The target is a CENP-V/GFA domain-containing protein from Agaricales, an order of mushroom-forming fungi. Its binding site spans a helical stretch, neighbouring strands and loops.

Target sequence: MSEPVTVKHTLDGSCHCGAVKFVAKDVDLTKIGRCNCTLCNMSGRIGVFVKEGDLTLIKSDGAPLPLHIDSASARNDNGFPPELTVYDARGPQHHFCNKCGIHVFNIADIKEFGGINISANLLCFDLKKVGKDVKDVSEPSKMTYMDGRSDTWAQRKGKPWAGGVW

Starting minibinder, 75 residues: MSKIQKEVVKLMKELMKELKKKGYNQQAKGMKELEKIIKKEGNKKSYKFLYNQLTFLEYIMGPSETIKKIKKKLQ

The predicted pose of the binder on its target:
């Protein structure tokens, strides 16, 4: 019997109004989760892990702008869409469209994760284009739930931690 | 350093090479910083932090023989 094959996808994503567009490569759709911190609860987002270097913004002229981040608080202002705005949650850099309000990705330096991590909003991706149904991908029992309120990680829970949703 | 400390540090260096080869450059940098802490302290708190980081790495990159070896020594 062969080893299970990990399926990776290249995903096209955007905010609702289309002003912020991006591509994430090599995404494993089984690496999806929710954090129970108040910001993640209030934003309603489902996070998917993206390797640093695998997220590319698409500029208004269609040209790619790959993100290479050596500090979570650093921003390269060259070529970023003017609608892409950052909320600094005392470390985590939550990126959203300031025209339509949609949260698109978070960049954070989390020591338990070995440094800078990107967590993209799963629901901003065109999952149908890769043959996926959001209901199946985001089934609550398939997600990993993280305890951001306690600054600890719970691996492979099929239900939320205290204070979290779902 | 204790014998366990030395063995763990050696395996952490192997893991850093694996992380870089697989494109997890941020995680390789974080592992290098943690190696310094393990060399200096090598206490229960530092090993617990290492164990937690290794668990995250298994989640994002899948199984690793080197991670399994480190976790076994931390038991």

The binder's second and third helices meet the target's Lys111 to Ile116 segment, and the third also reaches target Lys31, Phe49 and Thr144. All structures and binding outcomes here are computed predictions, not measurements. Each trial modifies the working design, the best so far, and only improvements are carried forward.

## Trial 1: Q26L/F56V/Y59A

Binder Gln26 hydrogen-bonds to the backbone of target Ile69 and Ile116, Phe56 rests on target Phe113, and Tyr59 lies against target Lys31 and Thr144. Introducing Q26L/F56V/Y59A sharply decreases predicted affinity. No reliable binding geometry emerges, plausibly because hydrogen bonds and two aromatic rings disappear together.

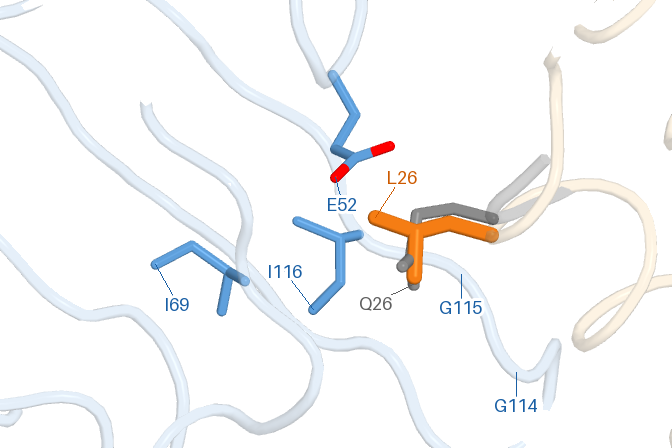
Q26L, with the old side chain gray, the new one orange, and target residues including Glu52, Ile69 and Ile116 blue. Each close-up shows one of several predicted models, with close polar atoms joined by dashes; the text counts only contacts that most of the models share.

## Trial 2: I37E/T55D/I70L

Binder Ile37, Thr55 and Ile70 make no lasting target contact. The I37E/T55D/I70L variant is predicted to bind better and becomes the working design. Asp55 forms a salt bridge and a backbone hydrogen bond with target Arg156, while binder Gln27 gains a bond to target Asn117. The charge pairing is the likeliest cause, though it is not tested alone.

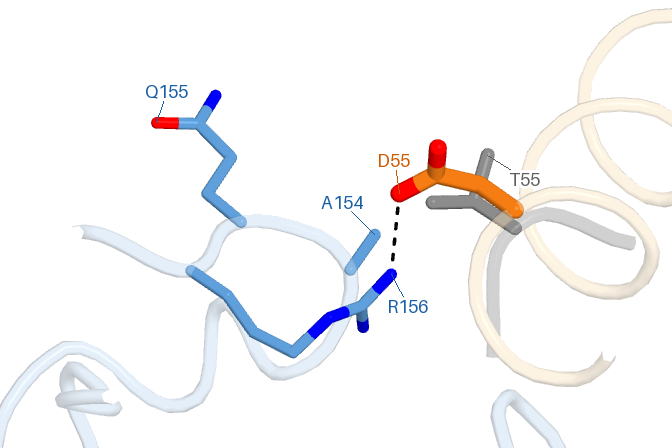
T55D beside target Ala154, Gln155 and Arg156.

## Trial 3: N52A

Binder Asn52, in helix 3, leans on target Ala154. When N52A is applied, modelled binding strengthens, and the substitution is kept. Ala52 touches both Ala154 and Glu112 of the target, and binder Glu37 now pairs with target Lys111. A small, helix-favoring side chain probably lets the surfaces settle closer.

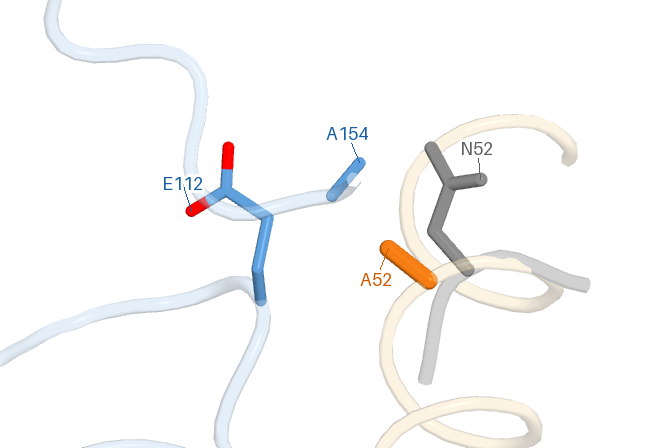
N52A with target Glu112 and Ala154.

## Trial 4: Q27L/A52D/Q53I

Binder Gln27 and Gln53 hydrogen-bond to the target backbone at Phe113 and Lys111 respectively, and Ala52 adjoins target Glu112. Introducing Q27L/A52D/Q53I greatly lowers computed affinity. The binder cannot be placed reliably. Hydrocarbon side chains cannot make those bonds, and aspartate may repel the glutamate.

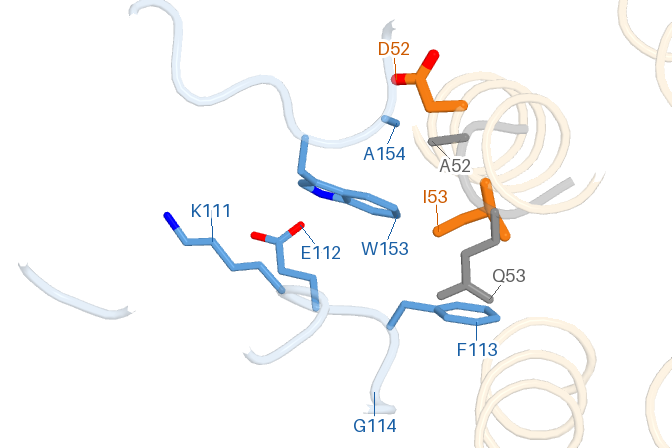
Q53I and A52D near target Lys111 to Gly114 and Ala154.

## Trial 5: Q27N/L34W/Q53K

The same backbone-binding glutamines change, along with binder Leu34, which grazes target Lys111. The Q27N/L34W/Q53K variant is predicted to bind far worse. The binder shifts: Asn27 bonds to target Gly114, Trp34 meets target Glu112, and Lys53 forms a salt bridge with that glutamate. These gains apparently cannot replace the original backbone bonds.

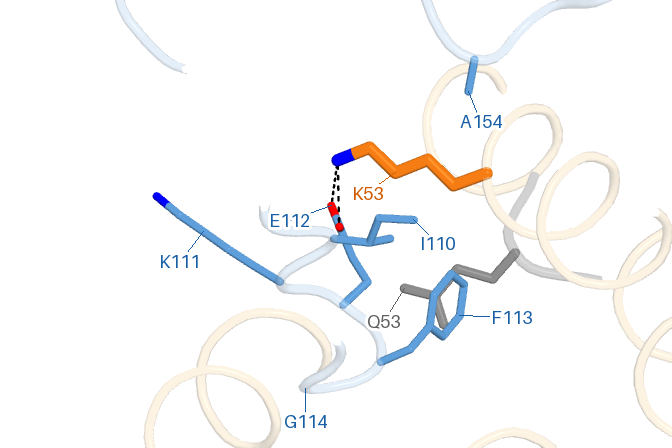
Q53K alongside target Ile110 to Gly114.

## Trial 6: Y59W

Binder Tyr59 contacts target Lys31, Thr144 and Arg156. With Y59W applied, predicted binding stays about the same, so tyrosine remains. Tryptophan preserves the hydrogen bonds to target Lys31 and Thr144 and exchanges Arg156 for Met146, seemingly an even trade.

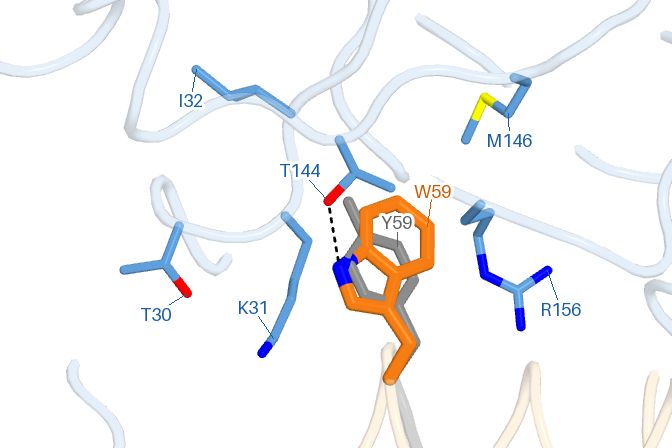
Y59W among target Lys31, Thr144, Met146 and Arg156.

## Trial 7: Q26L/F56L/P63V

Binder Gln26 bonds to the backbone of target Gly114, Phe56 nestles among target Phe49, Phe113 and Arg156, and Pro63 skims target Glu3. Introducing Q26L/F56L/P63V steeply reduces expected affinity. Leu26 finds hydrophobic neighbours but loses its hydrogen bond, Leu56 leaves both target phenylalanines, and Val63 holds no contact. The lost aromatic packing may matter more than what Leu26 adds.

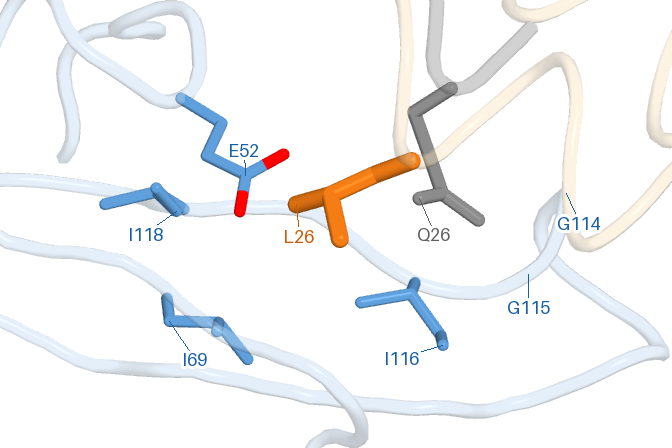
Q26L with target Glu52, Ile69, Ile116 and Ile118.

## Trial 8: F56L

Here only binder Phe56 changes, the ring lying against target Phe49, Phe113 and Arg156. The F56L variant is modelled as a much poorer binder, with no dependable placement. Leucine is also hydrophobic, so this pocket probably needs the size and flat face of an aromatic ring.

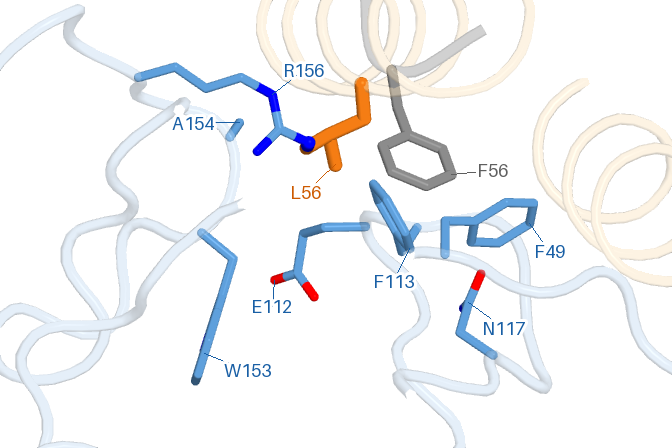
F56L amid target Phe49, Phe113, Trp153 and Arg156.

## Trial 9: K22N/Q27R/Y59W

Binder Lys22 has no stable partner, Gln27 bonds to target Phe113, and Tyr59 covers target Lys31 and Thr144. When K22N/Q27R/Y59W is applied, binding is expected to persist roughly unchanged, and the working design stands. Asn22 brushes target Lys51, Arg27 adds a bond to the backbone of target Ile116, and Trp59 reaches target Ile32 and Met146. Binder Gln26 loses its bond to target Gly114, perhaps offsetting these additions.

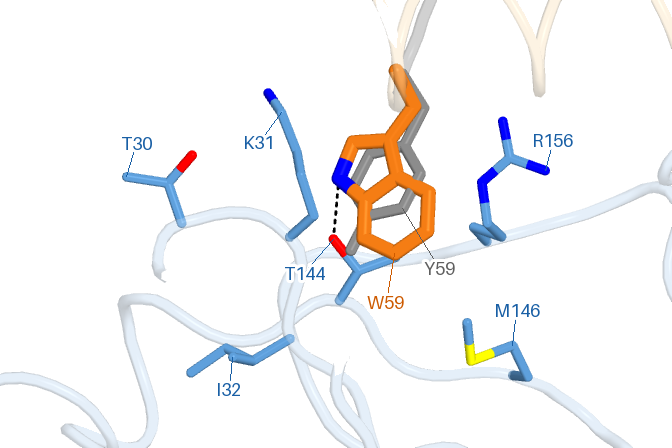
Y59W near target Lys31, Ile32, Thr144 and Met146.

## Trial 10: E37P/Q53N/F56V

Binder Glu37 and Gln53 both engage target Lys111, while Phe56 fills the aromatic pocket. Introducing E37P/Q53N/F56V severely decreases predicted affinity, leaving no credible complex. Losing the ring could suffice, but proline may also disturb helix 2, and asparagine may fall short of the target backbone.

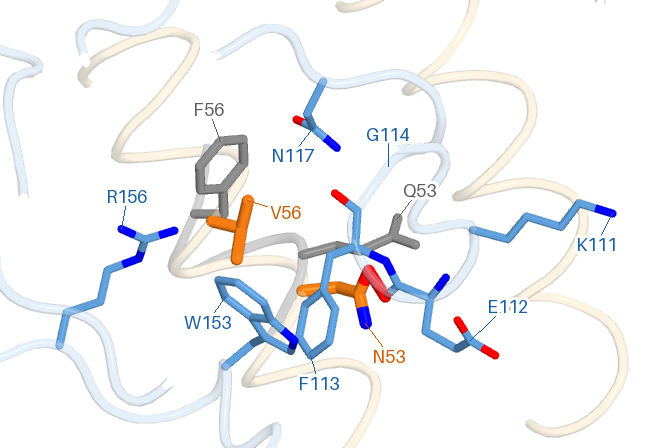
F56V and Q53N with target Lys111 to Gly114 and Arg156.

## Trial 11: K22W/F56L/I60L

Binder Phe56 and Ile60 share target Phe49, whereas Lys22 lacks a steady contact. The K22W/F56L/I60L variant is computed to bind far worse. Its position on the target is uncertain, as with F56L alone, so the other substitutions evidently offer no rescue.

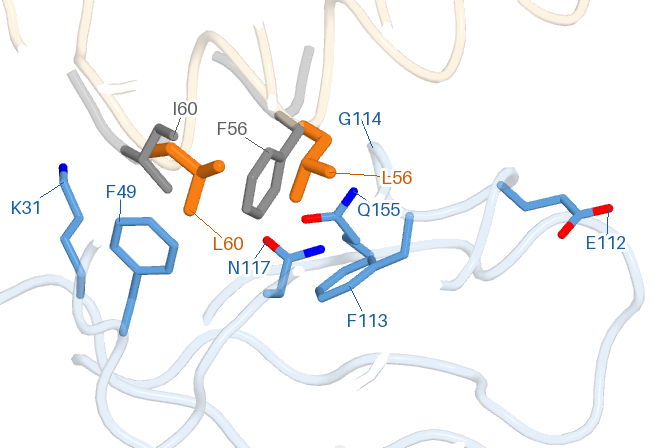
F56L and I60L beside target Lys31, Phe49 and Phe113.

## Trial 12: Q27R/F49L/L57I

Binder Gln27 bonds to target Phe113, the binder's own Phe49 lies on target Lys111 and Glu112, and Leu57 has no regular target partner. When Q27R/F49L/L57I is applied, predicted binding strengthens, giving a new working design.

Arg27 presses against target Phe113 and bonds to the backbone there and at Ile116. Leu49 keeps its predecessor's contacts, Ile57 makes none, and the binder's Glu37 salt bridge lapses. Arginine's reach and multiple donors suit exposed backbone carbonyls, but Q27R brought no net gain in trial 9, so the credit belongs to the combination.

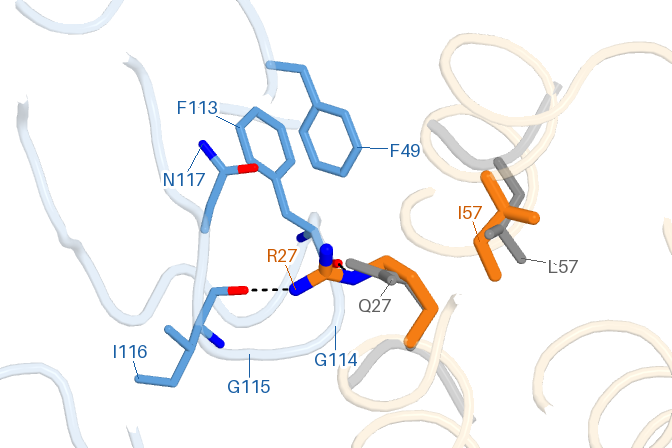
Q27R and L57I near target Phe49 and Phe113 to Asn117.

## Trial 13: R27L/A52S/Q53P

Binder Arg27 and Gln53 hold the target backbone, and Ala52 touches target Glu112 and Ala154. Introducing R27L/A52S/Q53P drastically lowers modelled affinity. No trustworthy arrangement remains, probably because both bonding side chains are gone and proline disrupts helix 3.

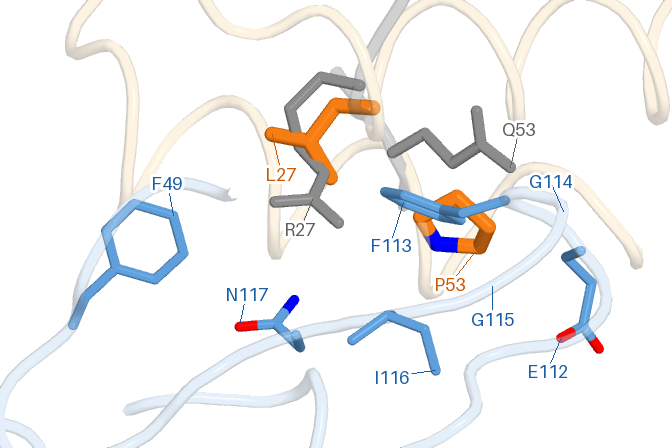
R27L and Q53P with target Phe49 and Glu112 to Asn117.

## Trial 14: K22Q/K29H/I60R

Binder Lys22 and Lys29 lightly touch target Lys51 and Asp70 respectively, while Ile60 sits on target Phe49. The K22Q/K29H/I60R variant is predicted to bind worse. Arg60 retains that packing and bonds to target Asn117, but binder Gln53 and Tyr59 each lose a main-chain hydrogen bond. Accommodating a long, charged residue may unseat helix 3.

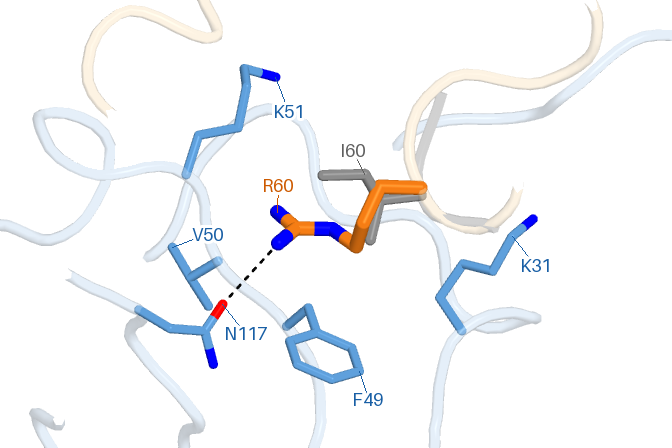
I60R among target Lys31, Phe49, Lys51 and Asn117.

## Trial 15: Q53A

The side chain of binder Gln53 bonds to the backbone of target Lys111 and lies along target Glu112 and Gly114. With Q53A applied, binding is expected to weaken. Ala53 keeps only the main-chain bond to target Glu112. New hydrogen bonds from binder Gln26 and Arg27 do not compensate, suggesting that glutamine's reach and amide anchor this helix.

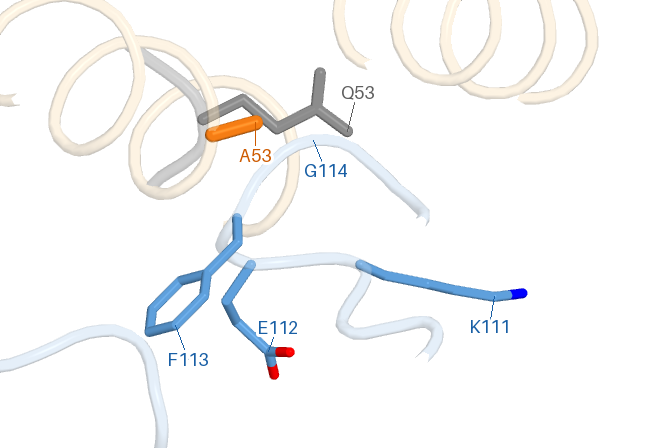
Q53A against target Lys111 to Gly114.

## Trial 16: Y59W

In the current working design, Tyr59 still engages target Lys31 and Thr144. Introducing Y59W leaves predicted affinity essentially unchanged, and it is not adopted. The larger ring also reaches target Ile32 and Met146, but that extra surface seems to contribute little.

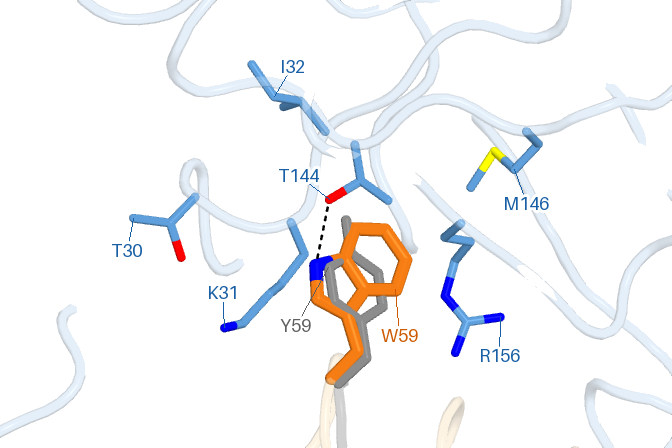
Y59W beside target Lys31, Ile32, Thr144 and Met146.

## Trial 17: L49E/A52I/Y59K

Binder Leu49 and Ala52 both touch target Glu112, and Tyr59 rests on target Lys31. The L49E/A52I/Y59K variant is expected to bind far worse. Without a reliable structure the reasons are tentative: Glu49 and Lys59 would each face a like charge, and isoleucine may crowd position 52.

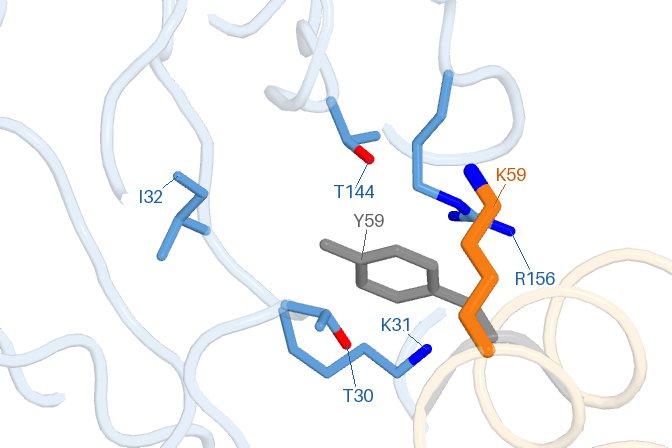
Y59K laid onto the working design's pose, near target Lys31, Thr144 and Arg156.

## Trial 18: Q53R/D55E/I60Y

Binder Gln53 bonds to target Lys111 and Glu112, Asp55 pairs with target Arg156, and Ile60 meets target Phe49. When Q53R/D55E/I60Y is applied, computed binding weakens greatly. Arg53 loses the main-chain bond to target Glu112, and Glu55 gives up the salt bridge despite keeping its charge. Tyr60 reaches target Lys31, whose bond to binder Tyr59 disappears. Three larger side chains may push helix 3 out of place.

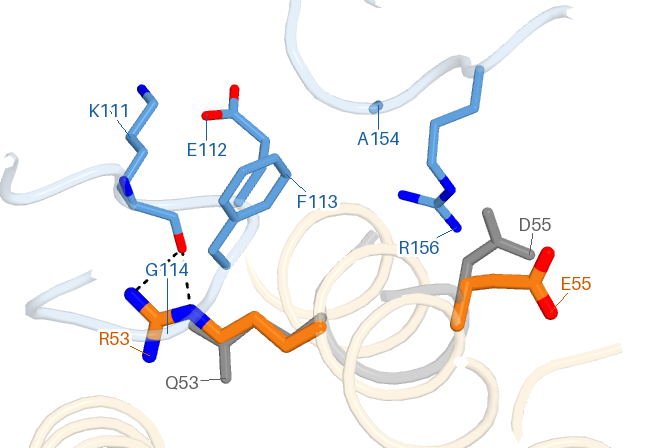
Q53R and D55E with target Lys111 to Gly114 and Arg156.

## What this target wants

The best design comes from trial 12. It carries Q27R/I37E/F49L/N52A/T55D/L57I/I70L and is predicted to bind far better than the start, with a confidently modelled interface.

Final sequence: MSKIQKEVVKLMKELMKELKKKGYNQRAKGMKELEKEIKKEGNKKSYKLLYAQLDFIEYIMGPSETIKKLKKKLQ

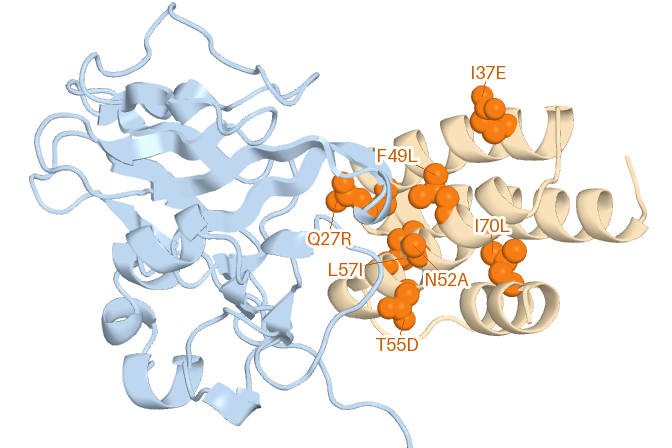
The final complex, with the target pale blue, the binder pale orange, and side chains that differ from the start as orange spheres.

The predictions favor a closely seated third helix, and single substitutions give the clearest guidance. Keep binder Phe56 against target Phe49, Phe113 and Arg156, keep Gln53 on the target backbone at Lys111, and use a small alanine at position 52.

Combined substitutions suggest, less firmly, aspartate at binder position 55 for target Arg156, hydrogen-bond donors at 26 and 27 for the target backbone from Phe113 to Ile116, and hydrophobic side chains at binder positions 49 and 60. Position 59 accepts tyrosine or tryptophan about equally.

The predictions disfavor aliphatic replacements for Phe56, along with combinations that put proline in the contacting helices, bring like charges together or enlarge residues along helix 3. New contacts seldom make up for losing the aromatic packing or backbone hydrogen bonds of that helix.